# Reshaping a nanobody against a hemerythrin-like protein

The target is a hemerythrin-like domain-containing protein from Actinomycetota. Its site combines an N-terminal loop with a helical surface, where nonpolar residues lie among charged and polar ones.

Target sequence: MCSYCGCKDIDLIGRYMDEHEQLVNELGILRRACDKQDLDAVQAACAHLAGLMQPHFDSEERSLFAVLREDEDFTEHVDDLCAEHGDLWGLFDAVKQGDFGGYKAFEDRLRVHMDREDNGLFPAAAVSLDGPSWERIMELA

Starting nanobody: EVQLVESGGGLVQAGESLRLSCAASGSIFDANFIGWYRQPPGKQREGVAAILRGDLAVYAESVKGRFAISKANAKNTVYLQMNSLRPEDTAVYYCKVMLGRDEYWGQGTQVTVSS

The two are predicted to dock like this:
Amino acid sequence: MCSYCGCKDIDLIGRYMDEHEQLVNELGILRRACDKQDLDAVQAACAHLAGLMQPHFDSEERSLFAVLREDEDFTEHVDDLCAEHGDLWGLFDAVKQGDFGGYKAFEDRLRVHMDREDNGLFPAAAVSLDGPSWERIMELA
Amino acid sequence: EVQLVESGGGLVQAGESLRLSCAASGSIFDANFIGWYRQPPGKQREGVAAILRGDLAVYAESVKGRFAISKANAKNTVYLQMNSLRPEDTAVYYCKVMLGRDEYWGQGTQVTVSS
Repeated sequence: MCSYCGCKDIDLIGRYMDEHEQLVNELGILRRACDKQDLDAVQAACAHLAGLMQPHFDSEERSLFAVLREDEDFTEHVDDLCAEHGDLWGLFDAVKQGDFGGYKAFEDRLRVHMDREDNGLFPAAAVSLDGPSWERIMELA
Repeated sequence: EVQLVESGGGLVQAGESLRLSCAASGSIFDANFIGWYRQPPGKQREGVAAILRGDLAVYAESVKGRFAISKANAKNTVYLQMNSLRPEDTAVYYCKVMLGRDEYWGQGTQVTVSS
């Protein structure tokens, strides 16, 4: 049976969770490049990871987060998640610039962030948002 | 492993109230998500209410204003106060807790609302 009580069956949530899995796979590649202190491999992994992160964060912010922010109850929670996107870019940039030891902090923070979405915000949105709200979110995504 | 046990269900008349409890065998303080779901007869399970990391409570539109979710961290217990009950609220009610990536469900408690 489905463990997530139907939130994964919402097309956009399923897409975002799949994108999170892609990010996890790329974190493994980045970790190995950093462990080898291979600058070219780190730069290549960072380019690919940024190509996934940028459209993913942008889609969340302009669609799901924007609509949820209209609800006073969600505003602070969503603002925190948006701020985490900025923090993650800062950690990412440090690794890209050669602070290879920083990959652990970046990976840990990204995994915690994705966990707060997959196992917190996304199920909550599935409980609270109605069909018209999901239609608006999908148009903006 | 955390075990969840729901209680407080029963047979009531429309307009009455019930309070459901979900007792957890371990700490739920760090849960990313605690929710109540229900499965009406012959229908799929649907979300009713949820509380995120202790502060944000959200509700399905059909129960907003009538139901209130809360938790008592010291008792490792989650509550669903159900007021102004309607026959369409008849369902088996389940609690769900997400601790990190681990998902826990209770066995359910029956709520039947007669007209």

All structures and outcomes here are computed predictions rather than laboratory measurements. Numbering is sequential along each chain and follows no antibody scheme. Each round makes substitutions in the template, the best nanobody so far.

At the start, F33 in the binder's CDR1 loop rests on target G120, P123 and A124. In CDR2, L52, L56 and V58 cover the surface around target F74, H77 and A124. In CDR3, M98 and G100 meet target N119, while framework Y37 lies against target C5.

## Round 1

L52G, M98F and G100Y are predicted to weaken binding greatly. In the template, L52 fits against target H77, G120 and A124, while target N119 touches M98 and hydrogen-bonds to the G100 backbone. The variant cannot be placed reliably, perhaps because it strips packing from CDR2 while crowding CDR3.

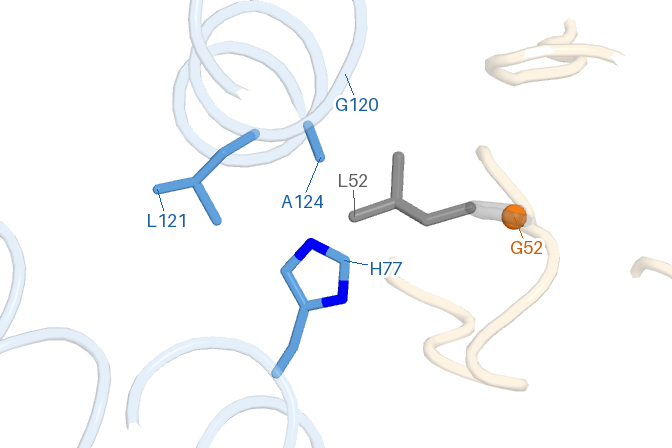
L52G overlaid on the template's pose, with the old side chain gray, the new residue orange, and target H77, G120, L121 and A124 blue. Here and below, any dashes link polar atoms that lie close in one sampled model; the description keeps to bonds found in a majority of the models.

## Round 2

With N32S, L56D and Y59W, computed binding goes down sharply. Binder position 32 trades a hydrogen bond to target D115 for one to the target's N119 backbone. D56 hydrogen-bonds to target H77 but loses leucine's packing against target D73 and F74, and W59 remains peripheral. Putting a carboxylate near the acidic target D73 may cost more than the new bond repays.

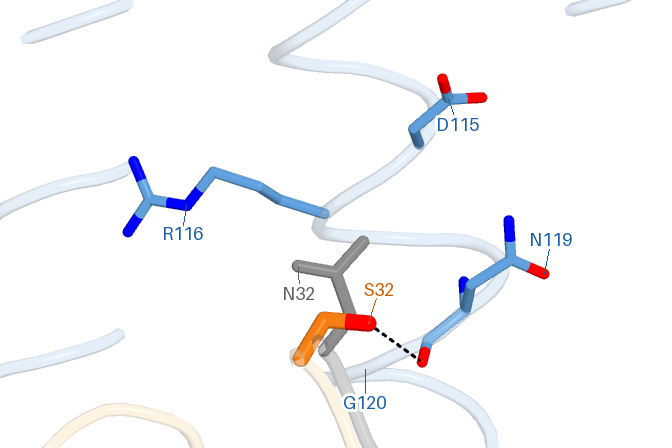
N32S beside target D115, R116, N119 and G120.

## Round 3

F33L, R101D and E103R give a design far inferior by the score, with no dependable pose. Leucine replaces the flat ring covering target G120, P123 and A124. The other substitutions reverse CDR3 charges that only graze the target, so either lost packing or altered electrostatics could be responsible.

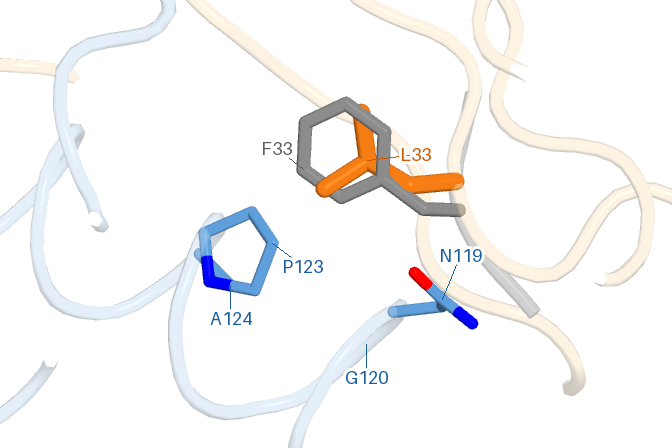
F33L with target N119, G120, P123 and A124.

## Round 4

F33Y and L56I are expected to reduce affinity. Y33 keeps phenylalanine's packing partners. I56 loses target F74, which binder L52 picks up instead. Such similar contacts leave the decline largely unexplained, though tyrosine's hydroxyl may be unwelcome on a nonpolar patch.

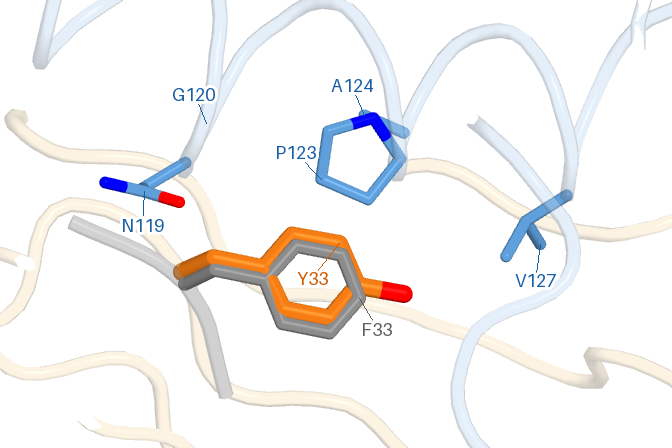
F33Y with target G120, P123, A124 and V127.

## Round 5

Predicted affinity decreases with N32G, F33M and L52F. The nanobody adopts a different pose: M33 meets target Y4, and F52 occupies the patch F33 held, extending to target V127. G32 lacks the hydrogen bond to target D115. An aromatic ring still finds that patch, but the rearranged interface appears to be a poorer fit.

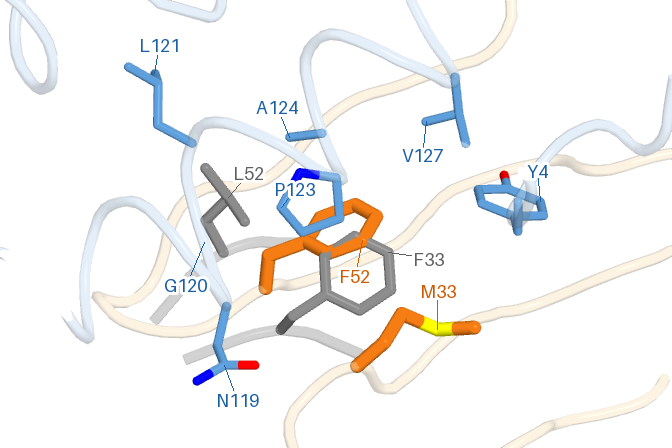
L52F and F33M with target Y4, G120, P123, A124 and V127.

## Round 6

F33E, M98L and E103D are predicted to weaken binding. The pose shifts, leaving E33 just brushing target C2. L98 loses methionine's contact with target N119, and D103 has no consistent partner. A charged glutamate is probably a poor replacement for a ring lying on glycine, proline and alanine.

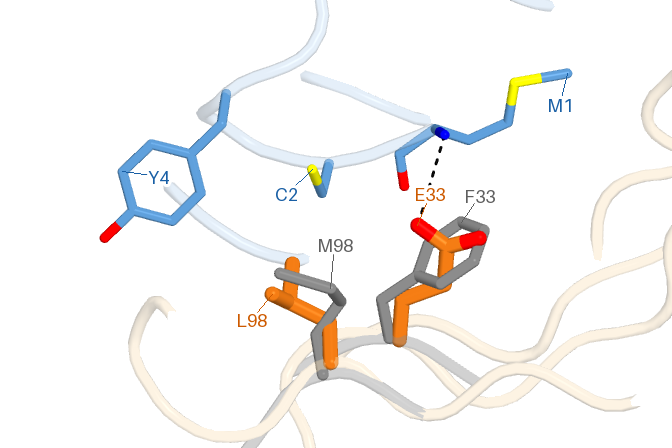
F33E and M98L near target M1, C2 and Y4, with the old binder overlaid on the new pose.

## Round 7

After N32K, F33I and G100R, computed binding goes down steeply, and no convincing complex emerges. The variant gives up the ring at 33 and the asparagine that bonds to target D115. Arginine may also disturb the backbone shape that lets G100 bond to target N119.

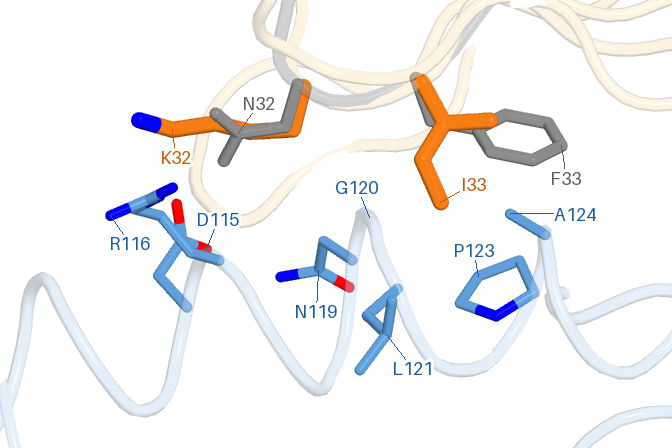
F33I and N32K overlaid on the template's pose, near target D115, R116, G120 and P123.

## Round 8

L56P and M98Y are expected to enhance affinity, and this design becomes the template. Y98 keeps the contact with target N119 and adds target P123, whose ring is a natural partner for aromatic side chains. P56 gives up most of leucine's contacts, but binder L52 now reaches target F74. Added packing or a stiffer CDR2 could explain the gain; this round cannot separate them.

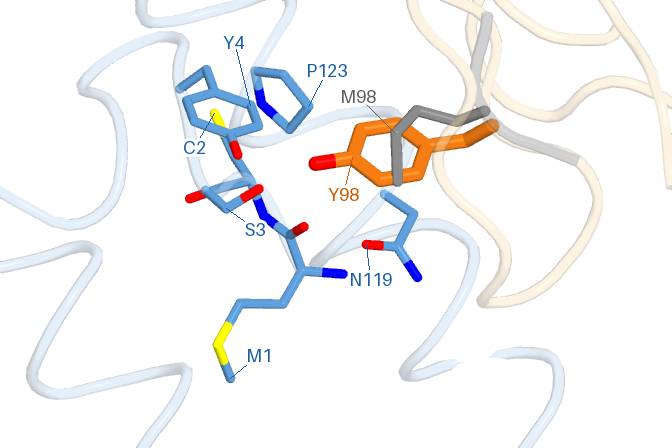
M98Y with target N119, P123 and the N-terminal residues M1 to Y4.

## Round 9

F33Q, V58A and Y59W make the design far inferior by the score, and its placement is uncertain. Glutamine puts a polar group where F33 covers nonpolar surface, while alanine shortens the side chain touching target F74, A124 and S128. Both plausibly erode hydrophobic packing.

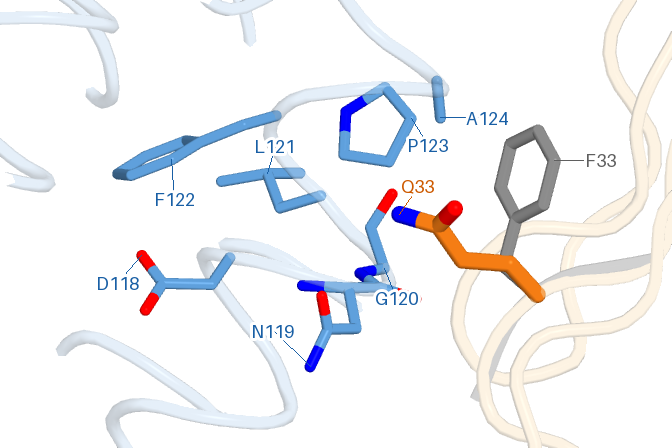
F33Q overlaid on the template's pose, near target G120, P123 and A124.

## Round 10

With F33W and Y98F, predicted affinity decreases greatly. Both template residues lean on target P123, and both replacements remain aromatic, yet no reliable pose results. Tryptophan may be too large here, or the loss of tyrosine's hydroxyl may matter.

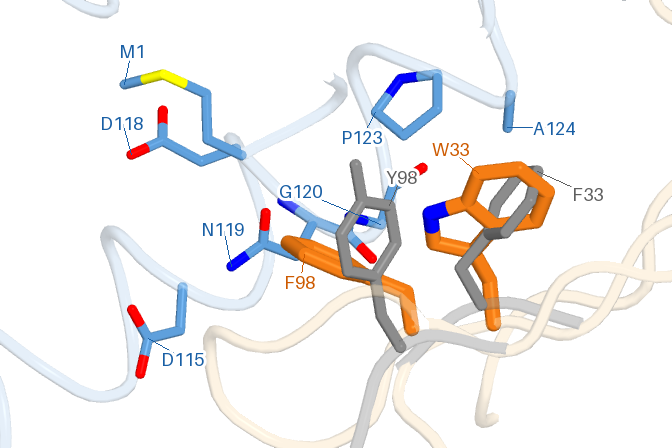
Y98F and F33W overlaid on the template's pose, near target N119, G120, P123 and A124.

## Round 11

N32T, F33L and Y98W are expected to reduce affinity severely. In this template, N32 lies against target R116, while F33 and Y98 share target P123. The variant has no trustworthy pose, which suggests that a larger ring at 98 cannot make up for the CDR1 changes.

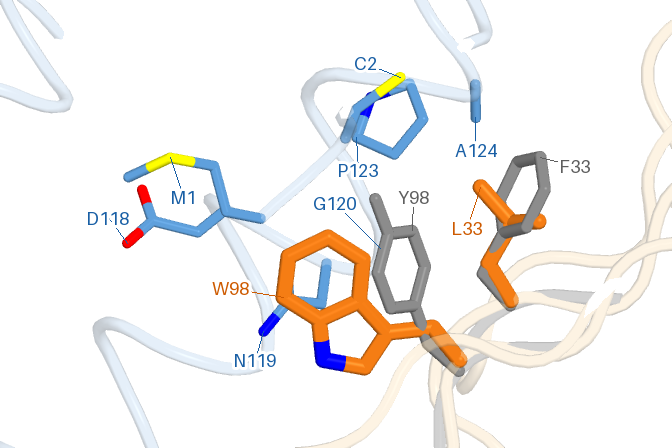
Y98W and F33L overlaid on the template's pose, near target N119, G120, P123 and A124.

## Round 12

Computed binding goes down a long way with N32D and L52Y. Aspartate could in principle pair with target R116, but no credible complex supports that. L52 nestles among target F74, H77, G120, L121 and A124, a space that may not accommodate tyrosine.

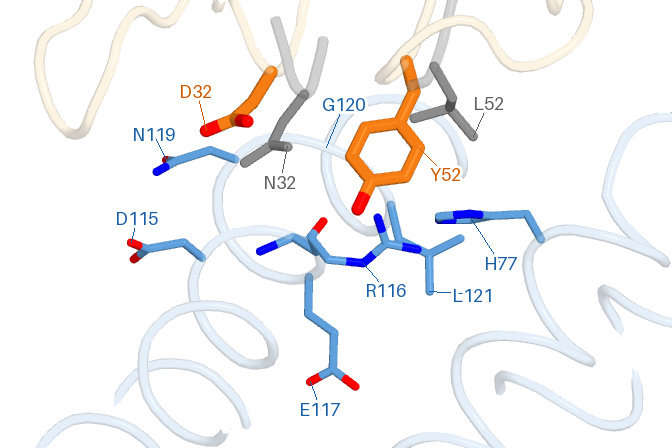
L52Y and N32D with target H77, D115, R116 and G120.

## Round 13

F33Y, V58T and Y98M are predicted to weaken binding markedly, and the pose is unresolved. Two hydroxyls arrive at largely nonpolar contacts, where shedding water may be costly. Position 98 also reverts to methionine, which lacked tyrosine's packing against target P123 in the starting design.

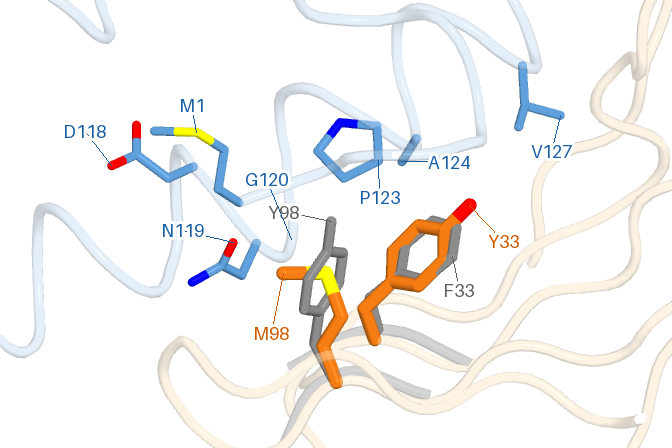
F33Y and Y98M overlaid on the template's pose, near target N119, P123, A124 and V127.

## Round 14

N32H, V58W and Y98V yield a variant far inferior by the score. Tryptophan may overfill the space V58 occupies beside target F74, A124 and S128. With no firm pose and two other contact residues changed, that remains a guess.

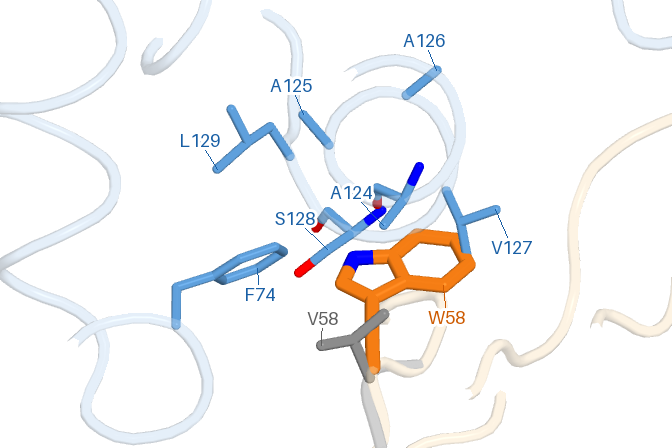
V58W overlaid on the template's pose, near target F74, A124 and S128.

## Round 15

Predicted affinity increases with D55G, V58H and Y98G, and all three enter the template. H58 keeps target F74 and exchanges target A124 and S128 for D73; a polar ring plausibly suits this aromatic and acidic pair. G55, like the aspartate before it, has no lasting target contact.

G98 only skims target N119, so a large side chain there is evidently dispensable. Elsewhere, binder P56 settles against target D73, and the binder's R101 backbone bonds to target N119, although its positive charge approaches target R111. The glycines may let the loops settle differently, but no single substitution can take the credit.

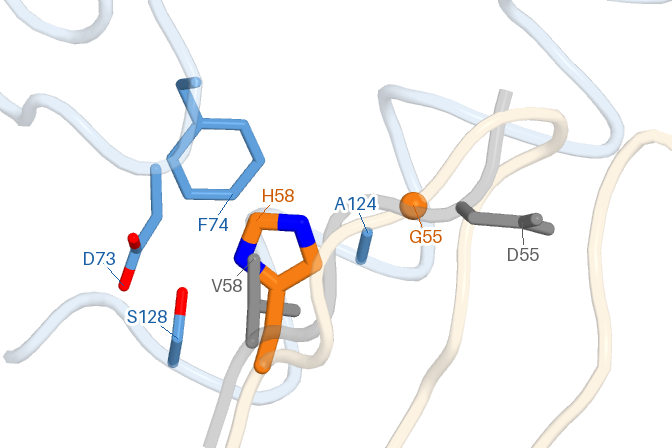
V58H and D55G with target D73, F74, A124 and S128.

## Round 16

With R53D, P56G and A57K, computed binding goes up, and this design becomes the template. R53 only grazed target H77, and in the starting design it sat near the similarly charged target R116. D53 forms a salt bridge with that arginine and a backbone hydrogen bond to target H77.

G56 and K57 make only glancing contact with target D73. Binder N32 loses its packing against target R116, and R101 its bond to target N119. The charge reversal is the likeliest source of the gain, though it is not tested alone.

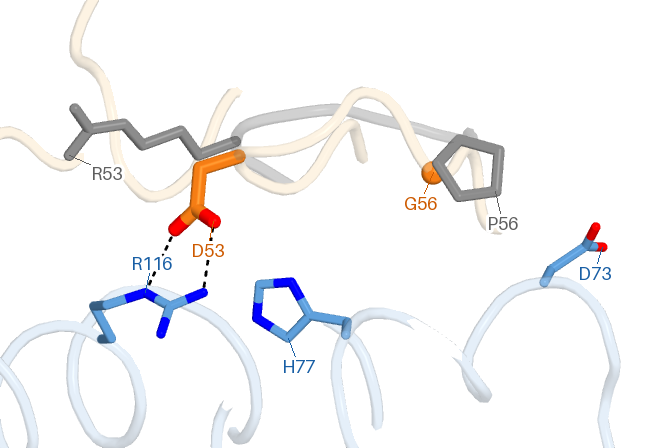
R53D and P56G with target D73, H77 and R116.

## Round 17

N32G, L52V and G98S are expected to reduce affinity greatly. V52 retains target G120 but loses target F74, H77, L121 and A124. Backbone hydrogen bonds from binder D53, R101 and D102 to target H77, D115 and N119, respectively, also disappear. S98 gains contact with target N119, apparently too little to offset those losses.

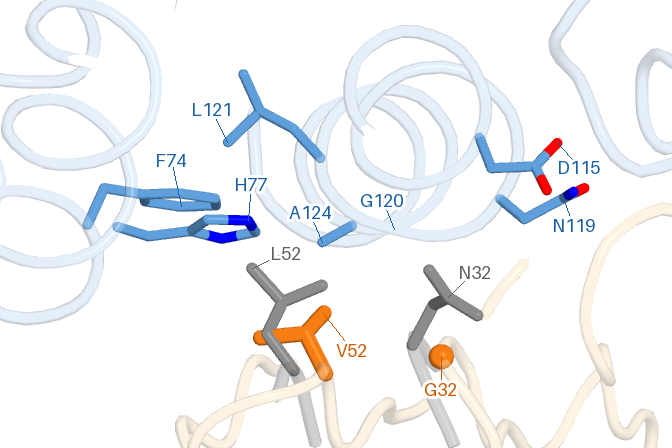
L52V and N32G with target F74, H77, N119, G120, L121 and A124.

## Round 18

F33R, G56N and K57Q are predicted to weaken binding drastically, leaving no well-defined complex. Binder positions 56 and 57 hardly engage target D73, so suspicion falls mainly on placing a charged arginine where F33 covers nonpolar surface.

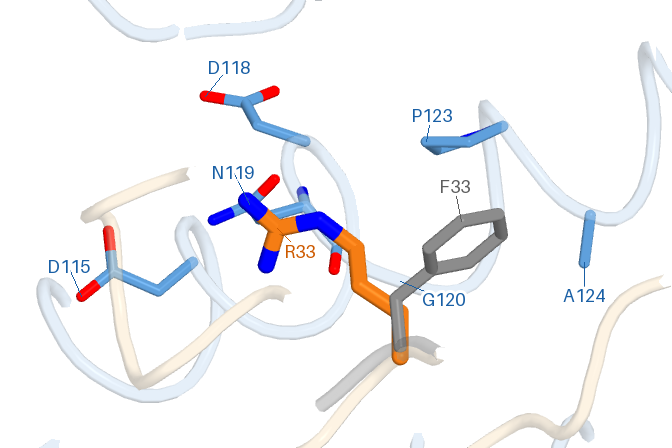
F33R overlaid on the template's pose, near target G120, P123 and A124.

## What this target wants

The best design comes from round 16 and is far superior to the start by the score. Relative to the starting nanobody, it carries R53D, D55G, L56G, A57K, V58H and M98G.

Final nanobody: EVQLVESGGGLVQAGESLRLSCAASGSIFDANFIGWYRQPPGKQREGVAAILDGGGKHYAESVKGRFAISKANAKNTVYLQMNSLRPEDTAVYYCKVGLGRDEYWGQGTQVTVSS

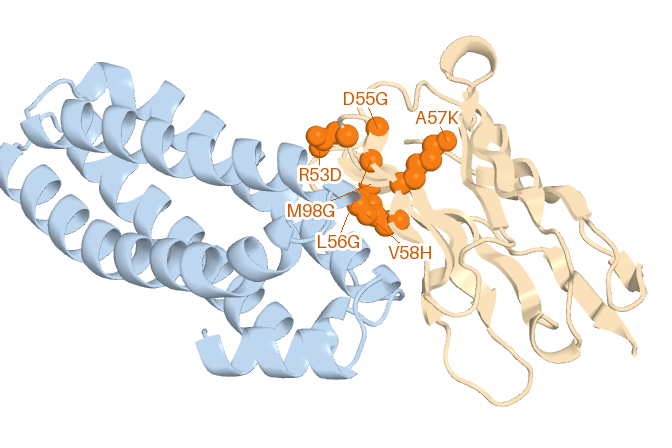
The final complex, with the target pale blue, the binder pale orange and side chains that differ from the start as orange spheres.

The predictions favor a closely fitted hydrophobic center: phenylalanine at binder position 33 over target G120, P123 and A124, and leucine at 52 reaching target F74, H77 and L121. Every variant that changes either residue fares worse, although each also carries other substitutions.

Around that center, they favor an acidic residue at 53 facing target R116 and histidine at 58 beside target D73 and F74. Positions 55, 56 and 98 can be as small as glycine. In the confidently modelled final interface, CDR3 works largely through its backbone, with G100 and D102 bonding to target N119 and R101 to target D115. Binder E103 hydrogen-bonds to target S3, while the framework aromatics Y37 and W105 cover the target's N-terminal loop at Y4 and C5.

The predictions argue against adding charge or polarity at 33, shrinking or enlarging either central residue, and, more tentatively, replacing N32 or putting bulk at 100. A new hydrogen bond is most promising when the central packing stays intact.